# Substitutions in a nanobody against a Linum SUMO-like protein

The nanobody covered a varied surface on its target, a Rad60/SUMO-like domain-containing protein from Linum. The site comprised strands bearing methionine and aromatic side chains, a neighbouring lysine-rich helix, and part of the N-terminal tail.

Target sequence: MAQPEDVEISSGDSGGAGPSQPMIALAIKGQDGEVLHFMVNIHKPIKKLLLNYCQKKLLDLKLLTFLINQRNFDHRKTPAELGLKDRELIVVVMTNYGG

Starting nanobody: QVQLVESGGGLVQAGGSLRLSCAVSGRTSSIFAAGWFRQAPGKEREFVATISWRGSLTLYADSVKGRFTISRDTAKNMVFLQMNSLKIEDTALYYCAVIVDDTVVYFDSPSAYNYWGQGTQVTVSS

Predicted structure:
Amino acid sequence: MAQPEDVEISSGDSGGAGPSQPMIALAIKGQDGEVLHFMVNIHKPIKKLLLNYCQKKLLDLKLLTFLINQRNFDHRKTPAELGLKDRELIVVVMTNYGG
Amino acid sequence: QVQLVESGGGLVQAGGSLRLSCAVSGRTSSIFAAGWFRQAPGKEREFVATISWRGSLTLYADSVKGRFTISRDTAKNMVFLQMNSLKIEDTALYYCAVIVDDTVVYFDSPSAYNYWGQGTQVTVSS
Repeated sequence: MAQPEDVEISSGDSGGAGPSQPMIALAIKGQDGEVLHFMVNIHKPIKKLLLNYCQKKLLDLKLLTFLINQRNFDHRKTPAELGLKDRELIVVVMTNYGG
Repeated sequence: QVQLVESGGGLVQAGGSLRLSCAVSGRTSSIFAAGWFRQAPGKEREFVATISWRGSLTLYADSVKGRFTISRDTAKNMVFLQMNSLKIEDTALYYCAVIVDDTVVYFDSPSAYNYWGQGTQVTVSS
């Protein structure tokens, strides 16, 4: 069973929110190769996404490192503050040398 | 404390079209997104489409891309699914569902949705 590789994402111009409130899709790829797709409000802290991911995968956030473009990032920032684009990929790895 | 009622299901020949409607009532101010799922006999409930309530993001399962269009009217609290080029494989009970908080969710999983309708049957014949 393959993940949908080209989930169609379209922006309608008749959405309820004005130009300041878009939702985007973000993807998180785990070490098992599974990619999960999430819908997020770009103005909410990204930590909510990471916690939701951990709940779905039965993982402990403290044991994981999340990377965008091979760099970690401040979990208290929003996708807008981090400059994340629609369909941006977040990669998850087990934290090494953390202990 | 949100209620959903689907309508518009029925019998249609392959290649035909059908439009489903979902009336949403109750405490609708907290709706984050609305979606459609379907369940064929003996199968798990499967994601069809979702739409953000206050934005313009739409997302579709691969099996329906290009054939189905989700939309909504937030003033009337309605969600719609336009189904074109219907196939026998689209035969299922179709459910409308909503997400009522801003928690980021795995939007193609039934577990992400807080309230569900009773479903409306779509039957596609050859």

Residues were numbered sequentially along each chain, without an antibody numbering scheme. All structures and changes in binding described here were computed, and none was measured. Each step was made on the running best, initially the starting nanobody, and compared with it.

## Step 1: Phe107→Asp

Phe107, in the binder's CDR3, lay against target His37, Phe38 and Met39. With aspartate there, the modelled interaction got weaker, and the substitution was dropped. The variant could not be placed reliably, but a small, charged side chain probably made a poor replacement for a ring covering this strand.

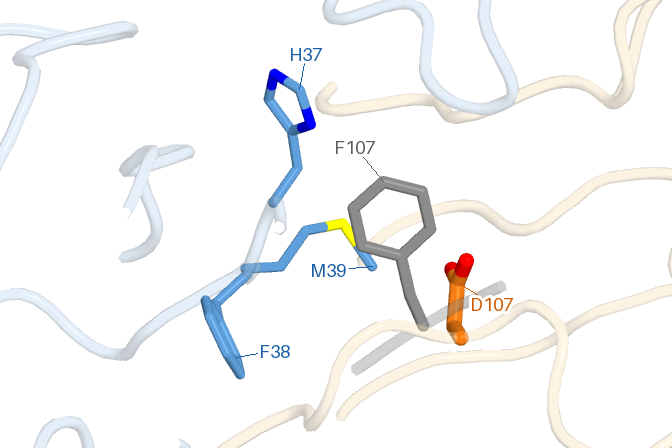
Phe107→Asp, with the old side chain in gray, the new one in orange, and target His37, Phe38 and Met39 in blue. Each close-up shows one of several predicted models, with close polar atoms joined by dashes; the text counts only contacts that most of the models share.

## Step 2: Phe32→Thr + Leu59→Val

Phe32 in CDR1 touched target Met23, and Leu59 in CDR2 touched target Ile9. Predicted affinity was about the same after both substitutions, so neither was kept. Thr32 still met Met23, Val59 moved to target Val7, and binder Leu57 gained target Ala25. The smaller residues seemed to find comparable packing.

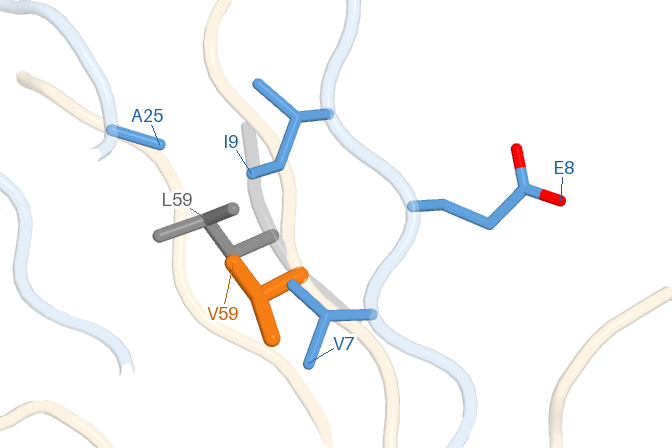
Leu59→Val beside target Val7, Glu8, Ile9 and Ala25.

## Step 3: Ala33→Gly

Ala33 in CDR1 only grazed target Met39. Removing its methyl group left predicted binding essentially unchanged, and the running best stood. Gly33 had no steady partner. The binder shifted, losing the contact between its Phe32 and target Met23 while its Asp102 gained a backbone hydrogen bond to target Asn41, perhaps an even trade.

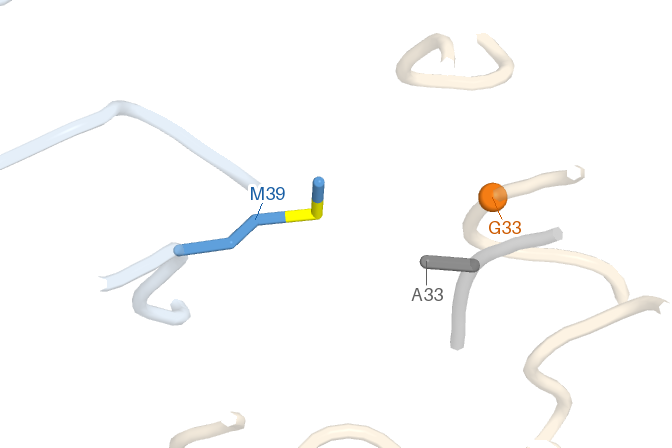
Ala33→Gly near target Met39.

## Step 4: Ala33→Trp + Ser111→Trp

Tryptophan replaced both Ala33, at the edge of target Met39, and CDR3's Ser111, which had no lasting target contact. This variant was predicted to bind more weakly and was discarded. Its position was uncertain. Either large ring might have crowded the interface or the nanobody's own loops.

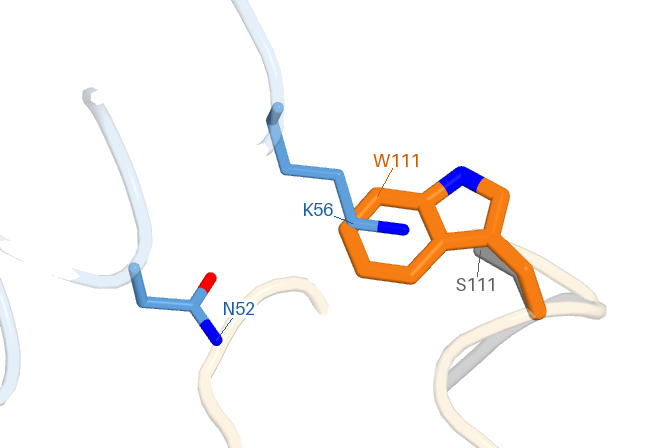
Ser111→Trp, laid onto the earlier pose, with target Asn52 and Lys56.

## Step 5: Asp102→Asn

Asp102 in CDR3 formed salt bridges with target Lys44 and Lys48. Predicted affinity was lower with asparagine, so aspartate stayed. No dependable structure emerged, but asparagine is similar in size and uncharged, which suggested that attraction to the lysines mattered.

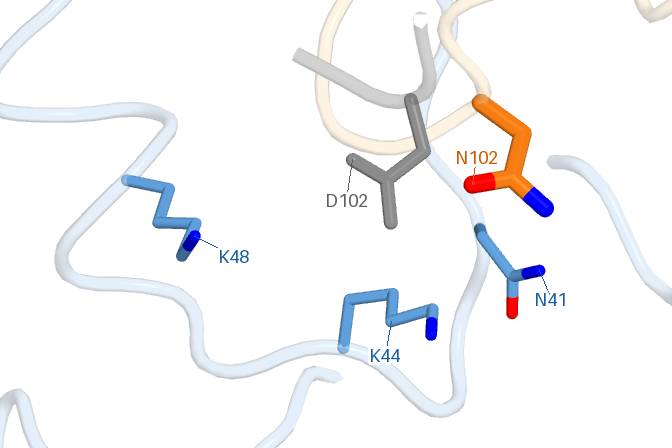
Asp102→Asn with target Asn41, Lys44 and Lys48.

## Step 6: Arg54→Asn + Leu57→Phe

In CDR2, Arg54 brushed target Gln21, while Leu57 nestled against target Met23, Ile24 and Met39. The double variant was less likely to bind, by the model, and was set aside. Its contacts could not be assigned. A rigid ring may have fitted poorly where leucine had sat, although losing the arginine could also have contributed.

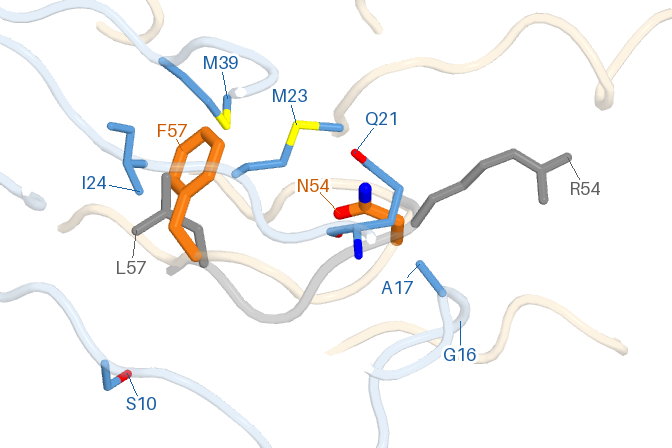
Arg54→Asn + Leu57→Phe, laid onto the earlier pose, near target Gln21, Met23, Ile24 and Met39.

## Step 7: Phe32→Met

Methionine replaced the Phe32 ring that rested on target Met23. The modelled interaction was about as strong as before, and phenylalanine was retained. The new geometry was uncertain, but together with step 2, the result suggested that this position did not require an aromatic residue.

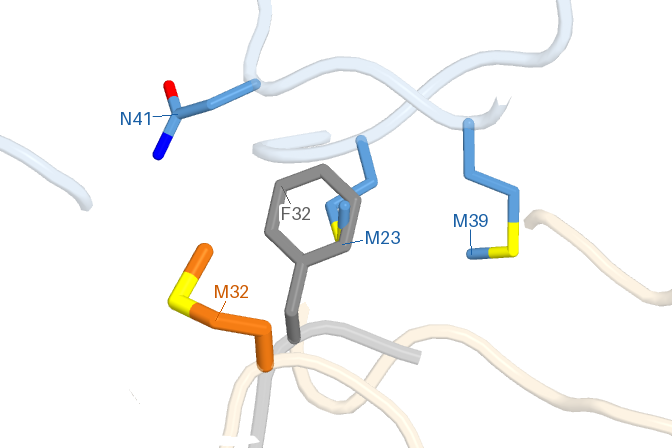
Phe32→Met beside target Met23, Met39 and Asn41.

## Step 8: Thr103→Ser

Thr103 in CDR3 had no consistent contact with the target. Serine made no appreciable difference to predicted affinity and was not adopted. The variant's placement was unresolved, but threonine's extra methyl group apparently contributed little.

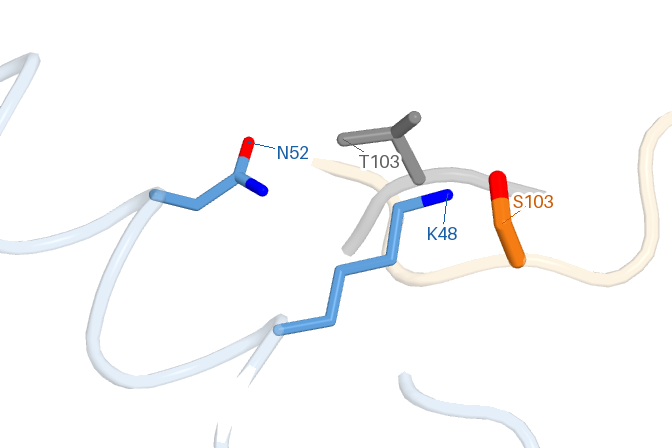
Thr103→Ser near target Lys48 and Asn52.

## Step 9: Thr103→Asp + Phe107→Tyr

This step changed the unengaged Thr103 along with Phe107, which covered target His37, Phe38 and Met39. The variant was predicted to bind more tightly and became the running best.

In a shifted pose, Asp103 lay against target Lys44 and Lys48, formed a salt bridge with Lys48, and made a backbone-to-backbone hydrogen bond with target Asn41. Tyr107 kept the old ring's partners. Binder Thr58 gained a backbone hydrogen bond to target Arg87, and binder Leu59 exchanged target Ile9 for Ala25. Extra negative charge beside the lysines was a plausible explanation, though neither substitution was tested alone.

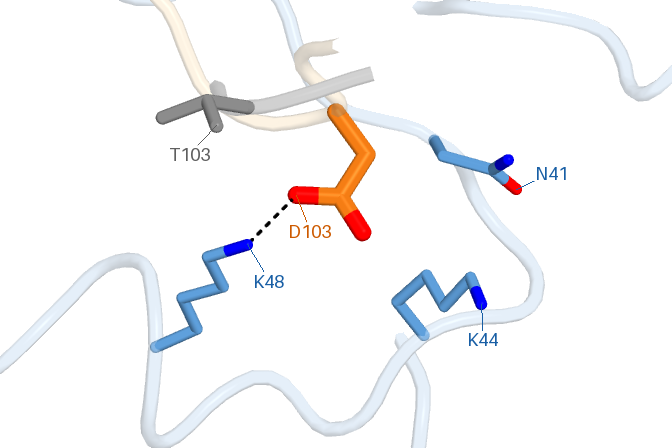
Thr103→Asp, with the old binder laid onto the new pose, beside target Asn41, Lys44 and Lys48.

## Step 10: Ser52→Leu + Leu57→Met

Both CDR2 residues contacted target Met23, and Leu57 also reached target Ile24 and Met39. Replacing them made the modelled interaction weaker, and the pair was rejected. No trustworthy pose was available. Leucine may have been too bulky at position 52, or methionine may have filled position 57 less snugly.

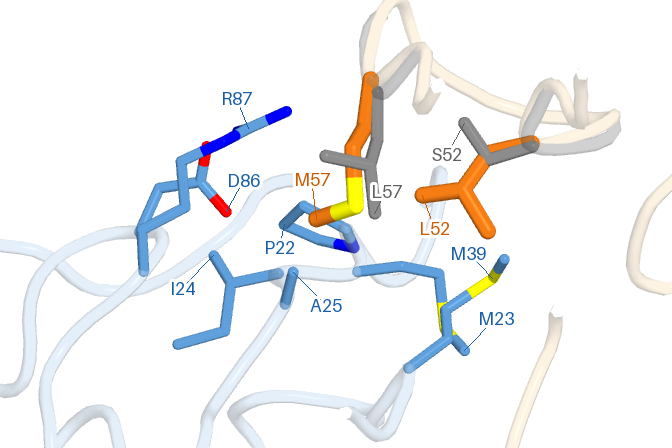
Ser52→Leu + Leu57→Met, laid onto the earlier pose, near target Met23, Ile24, Ala25 and Met39.

## Step 11: Thr58→Ala + Val105→Ala

Thr58 in CDR2 had a backbone hydrogen bond to target Arg87. Val105 in CDR3 leaned on target Met39, and their backbones were hydrogen-bonded. With alanine at both positions, predicted affinity was higher, and both substitutions were carried forward.

Ala58 only skimmed Arg87, while Ala105 kept the backbone bond without the packing. The binder moved, bringing its Phe32 and Ser52 against Met39. Smaller side chains may have let it settle around that methionine, but their separate effects were unknown.

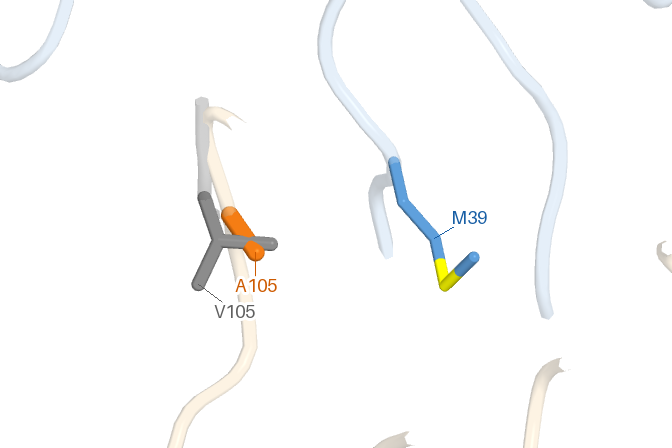
Val105→Ala at target Met39, with the old binder laid onto the new pose.

## Step 12: Gly55→Pro + Asp103→Ser

Gly55 in CDR2 lightly touched target Gln21 and Pro22. Asp103 held the salt bridge to target Lys48, the backbone bond to Asn41 and a contact with Lys44. Predicted affinity was far lower for this pair, which was discarded.

The new contacts were uncertain. Serine could not form the salt bridge, and proline may have distorted CDR2, since it forbids many backbone conformations open to glycine.

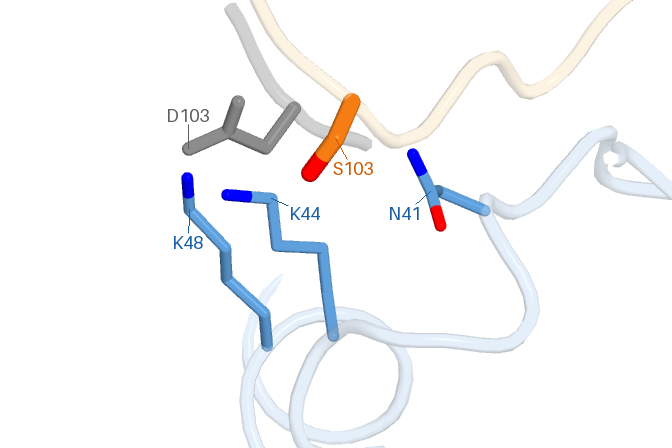
Asp103→Ser with target Asn41, Lys44 and Lys48.

## Step 13: Ala112→Gly

Ala112 in CDR3 made no persistent contact with the target. With glycine, the modelled interaction got much stronger, giving a new running best.

Gly112 itself only brushed target Lys56, but the pose changed. Binder Leu59 gained target Pro4 and Met39, and binder Asp102 formed a hydrogen bond to target Asn52. Meanwhile, binder Phe32 left Met39, and binder Asp103 lost its backbone bond with target Asn41. Glycine's flexibility may have let CDR3 seat differently, although these contacts did not clearly explain so large a gain.

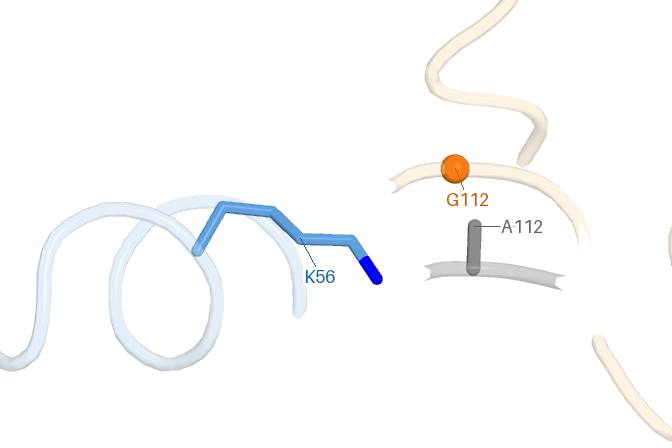
Ala112→Gly near target Lys56.

## Step 14: Ser56→Lys

Ser56 in CDR2 made glancing contact with target Val7 and Gln21. The lysine variant was about equally likely to bind, by the model, and was not kept. Lys56 only grazed target Val7, Glu8 and Ser20, so the added charge apparently found no firm partner.

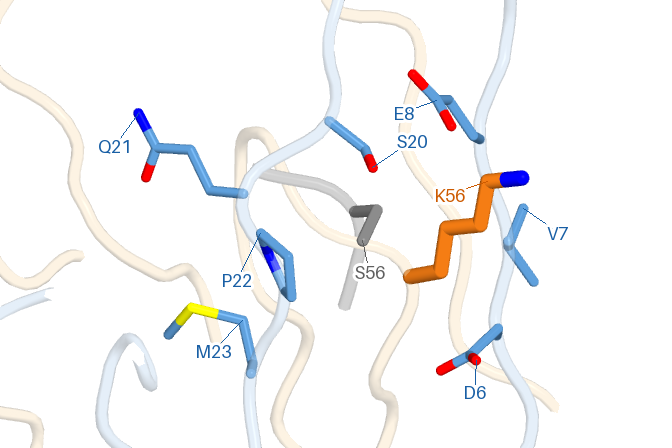
Ser56→Lys near target Val7, Glu8, Ser20 and Gln21.

## Step 15: Leu57→Ala + Tyr107→Phe

Binder Leu57 sat against target Met23, Ile24 and Met39. Binder Tyr107 covered target His37, Phe38 and Met39, and by now shared a backbone hydrogen bond with His37. The variant was predicted to bind far more weakly, so the running best stood.

Ala57 retained only a faint contact with Met39, while Phe107 kept the ring contacts but lacked the backbone bond. As the pose shifted, binder Ser52 lost target Met23 and binder Leu59 lost target Pro4. Removing leucine's nonpolar bulk was a likely cost, but its share could not be separated from that of the tyrosine substitution.

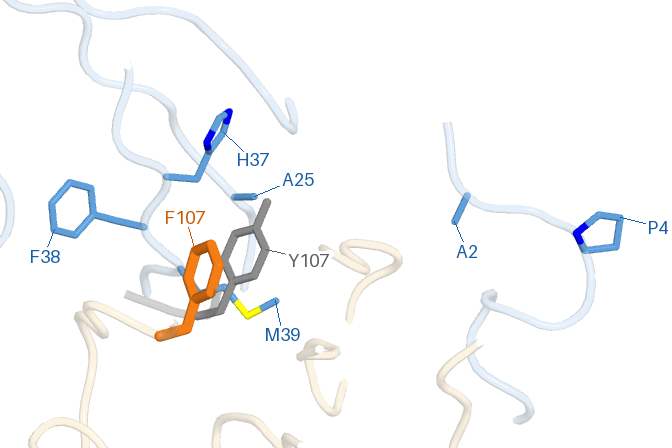
Tyr107→Phe with target His37, Phe38 and Met39.

## Step 16: Tyr107→Ile

Here Tyr107 alone was replaced, at its site over target His37, Phe38 and Met39. The modelled interaction got much weaker, and tyrosine stayed.

Ile107 preserved the backbone bond and the contacts with His37 and Met39, but no longer reached Phe38. Binder Asp102 lost its bond to target Asn52, and binder Ala105 lost the packing it had regained on Met39, though binder Leu57 picked up target Ala25. As in step 1, the site appeared to prefer a broad aromatic ring.

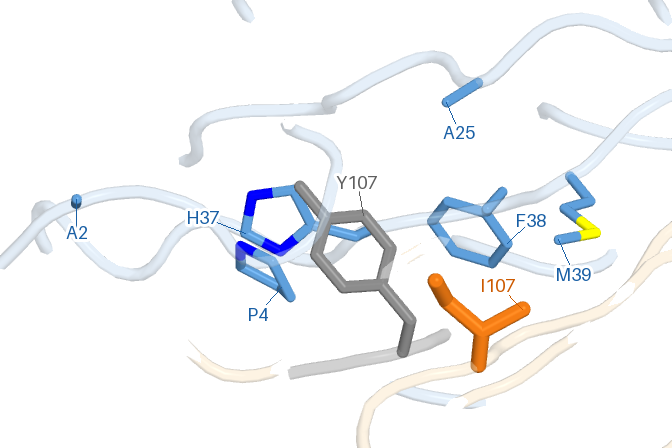
Tyr107→Ile with target His37, Phe38 and Met39.

## Step 17: Leu59→Met + Ser111→Ala

Binder Leu59 contacted target Pro4 and Met39, while Ser111 lay just within reach of target Lys56. Predicted affinity hardly changed, and neither substitution was adopted. Met59 rested on target Ala25 and Met39, and Ala111 still skimmed Lys56. Binder Thr50 gained contact with Met39 as binder Ser52 lost it, so the exchanges probably balanced.

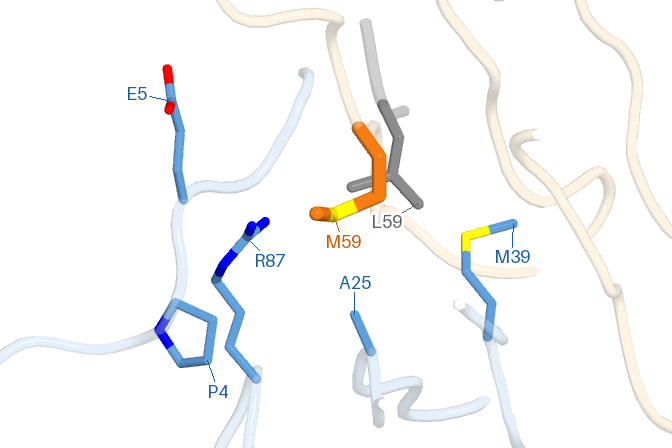
Leu59→Met near target Pro4, Ala25 and Met39.

## The final design and what the target favored

The overall best design came from step 13 and carried Thr58→Ala + Thr103→Asp + Val105→Ala + Phe107→Tyr + Ala112→Gly. It was predicted to bind far more tightly than the starting nanobody, and its interface was modelled with confidence.

Final nanobody: QVQLVESGGGLVQAGGSLRLSCAVSGRTSSIFAAGWFRQAPGKEREFVATISWRGSLALYADSVKGRFTISRDTAKNMVFLQMNSLKIEDTALYYCAVIVDDDVAYYDSPSGYNYWGQGTQVTVSS

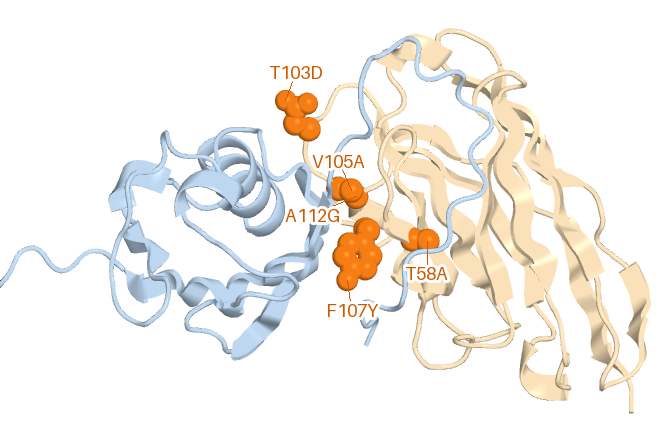
The final complex, with the target in pale blue, the binder in pale orange, and side chains that differ from the start as orange spheres.

CDR3 carried much of the modelled interface. Its Ala105 and Tyr107 paired, backbone to backbone, with target Met39 and His37. Its Val104 and Tyr106, never varied, covered nonpolar surface around target Phe38 and reached the helix.

The predictions favored an aromatic ring at binder position 107 and acidic residues at 102 and 103, near the target's lysines. They also favored glycine at 112 and, as a pair, alanines at 58 and 105. In CDR2, they supported keeping a small Ser52 and a nonpolar Leu57 against target Met23 and Met39, although that evidence came only from paired substitutions. Binder positions 32, 56 and 59 tolerated the replacements tried.

The changes to avoid, by the same predictions, were removing the ring at 107, neutralizing the CDR3 aspartates at 102 or 103, and replacing Leu57. Proline at 55 and tryptophans at 33 and 111 also appeared only in disfavored pairs.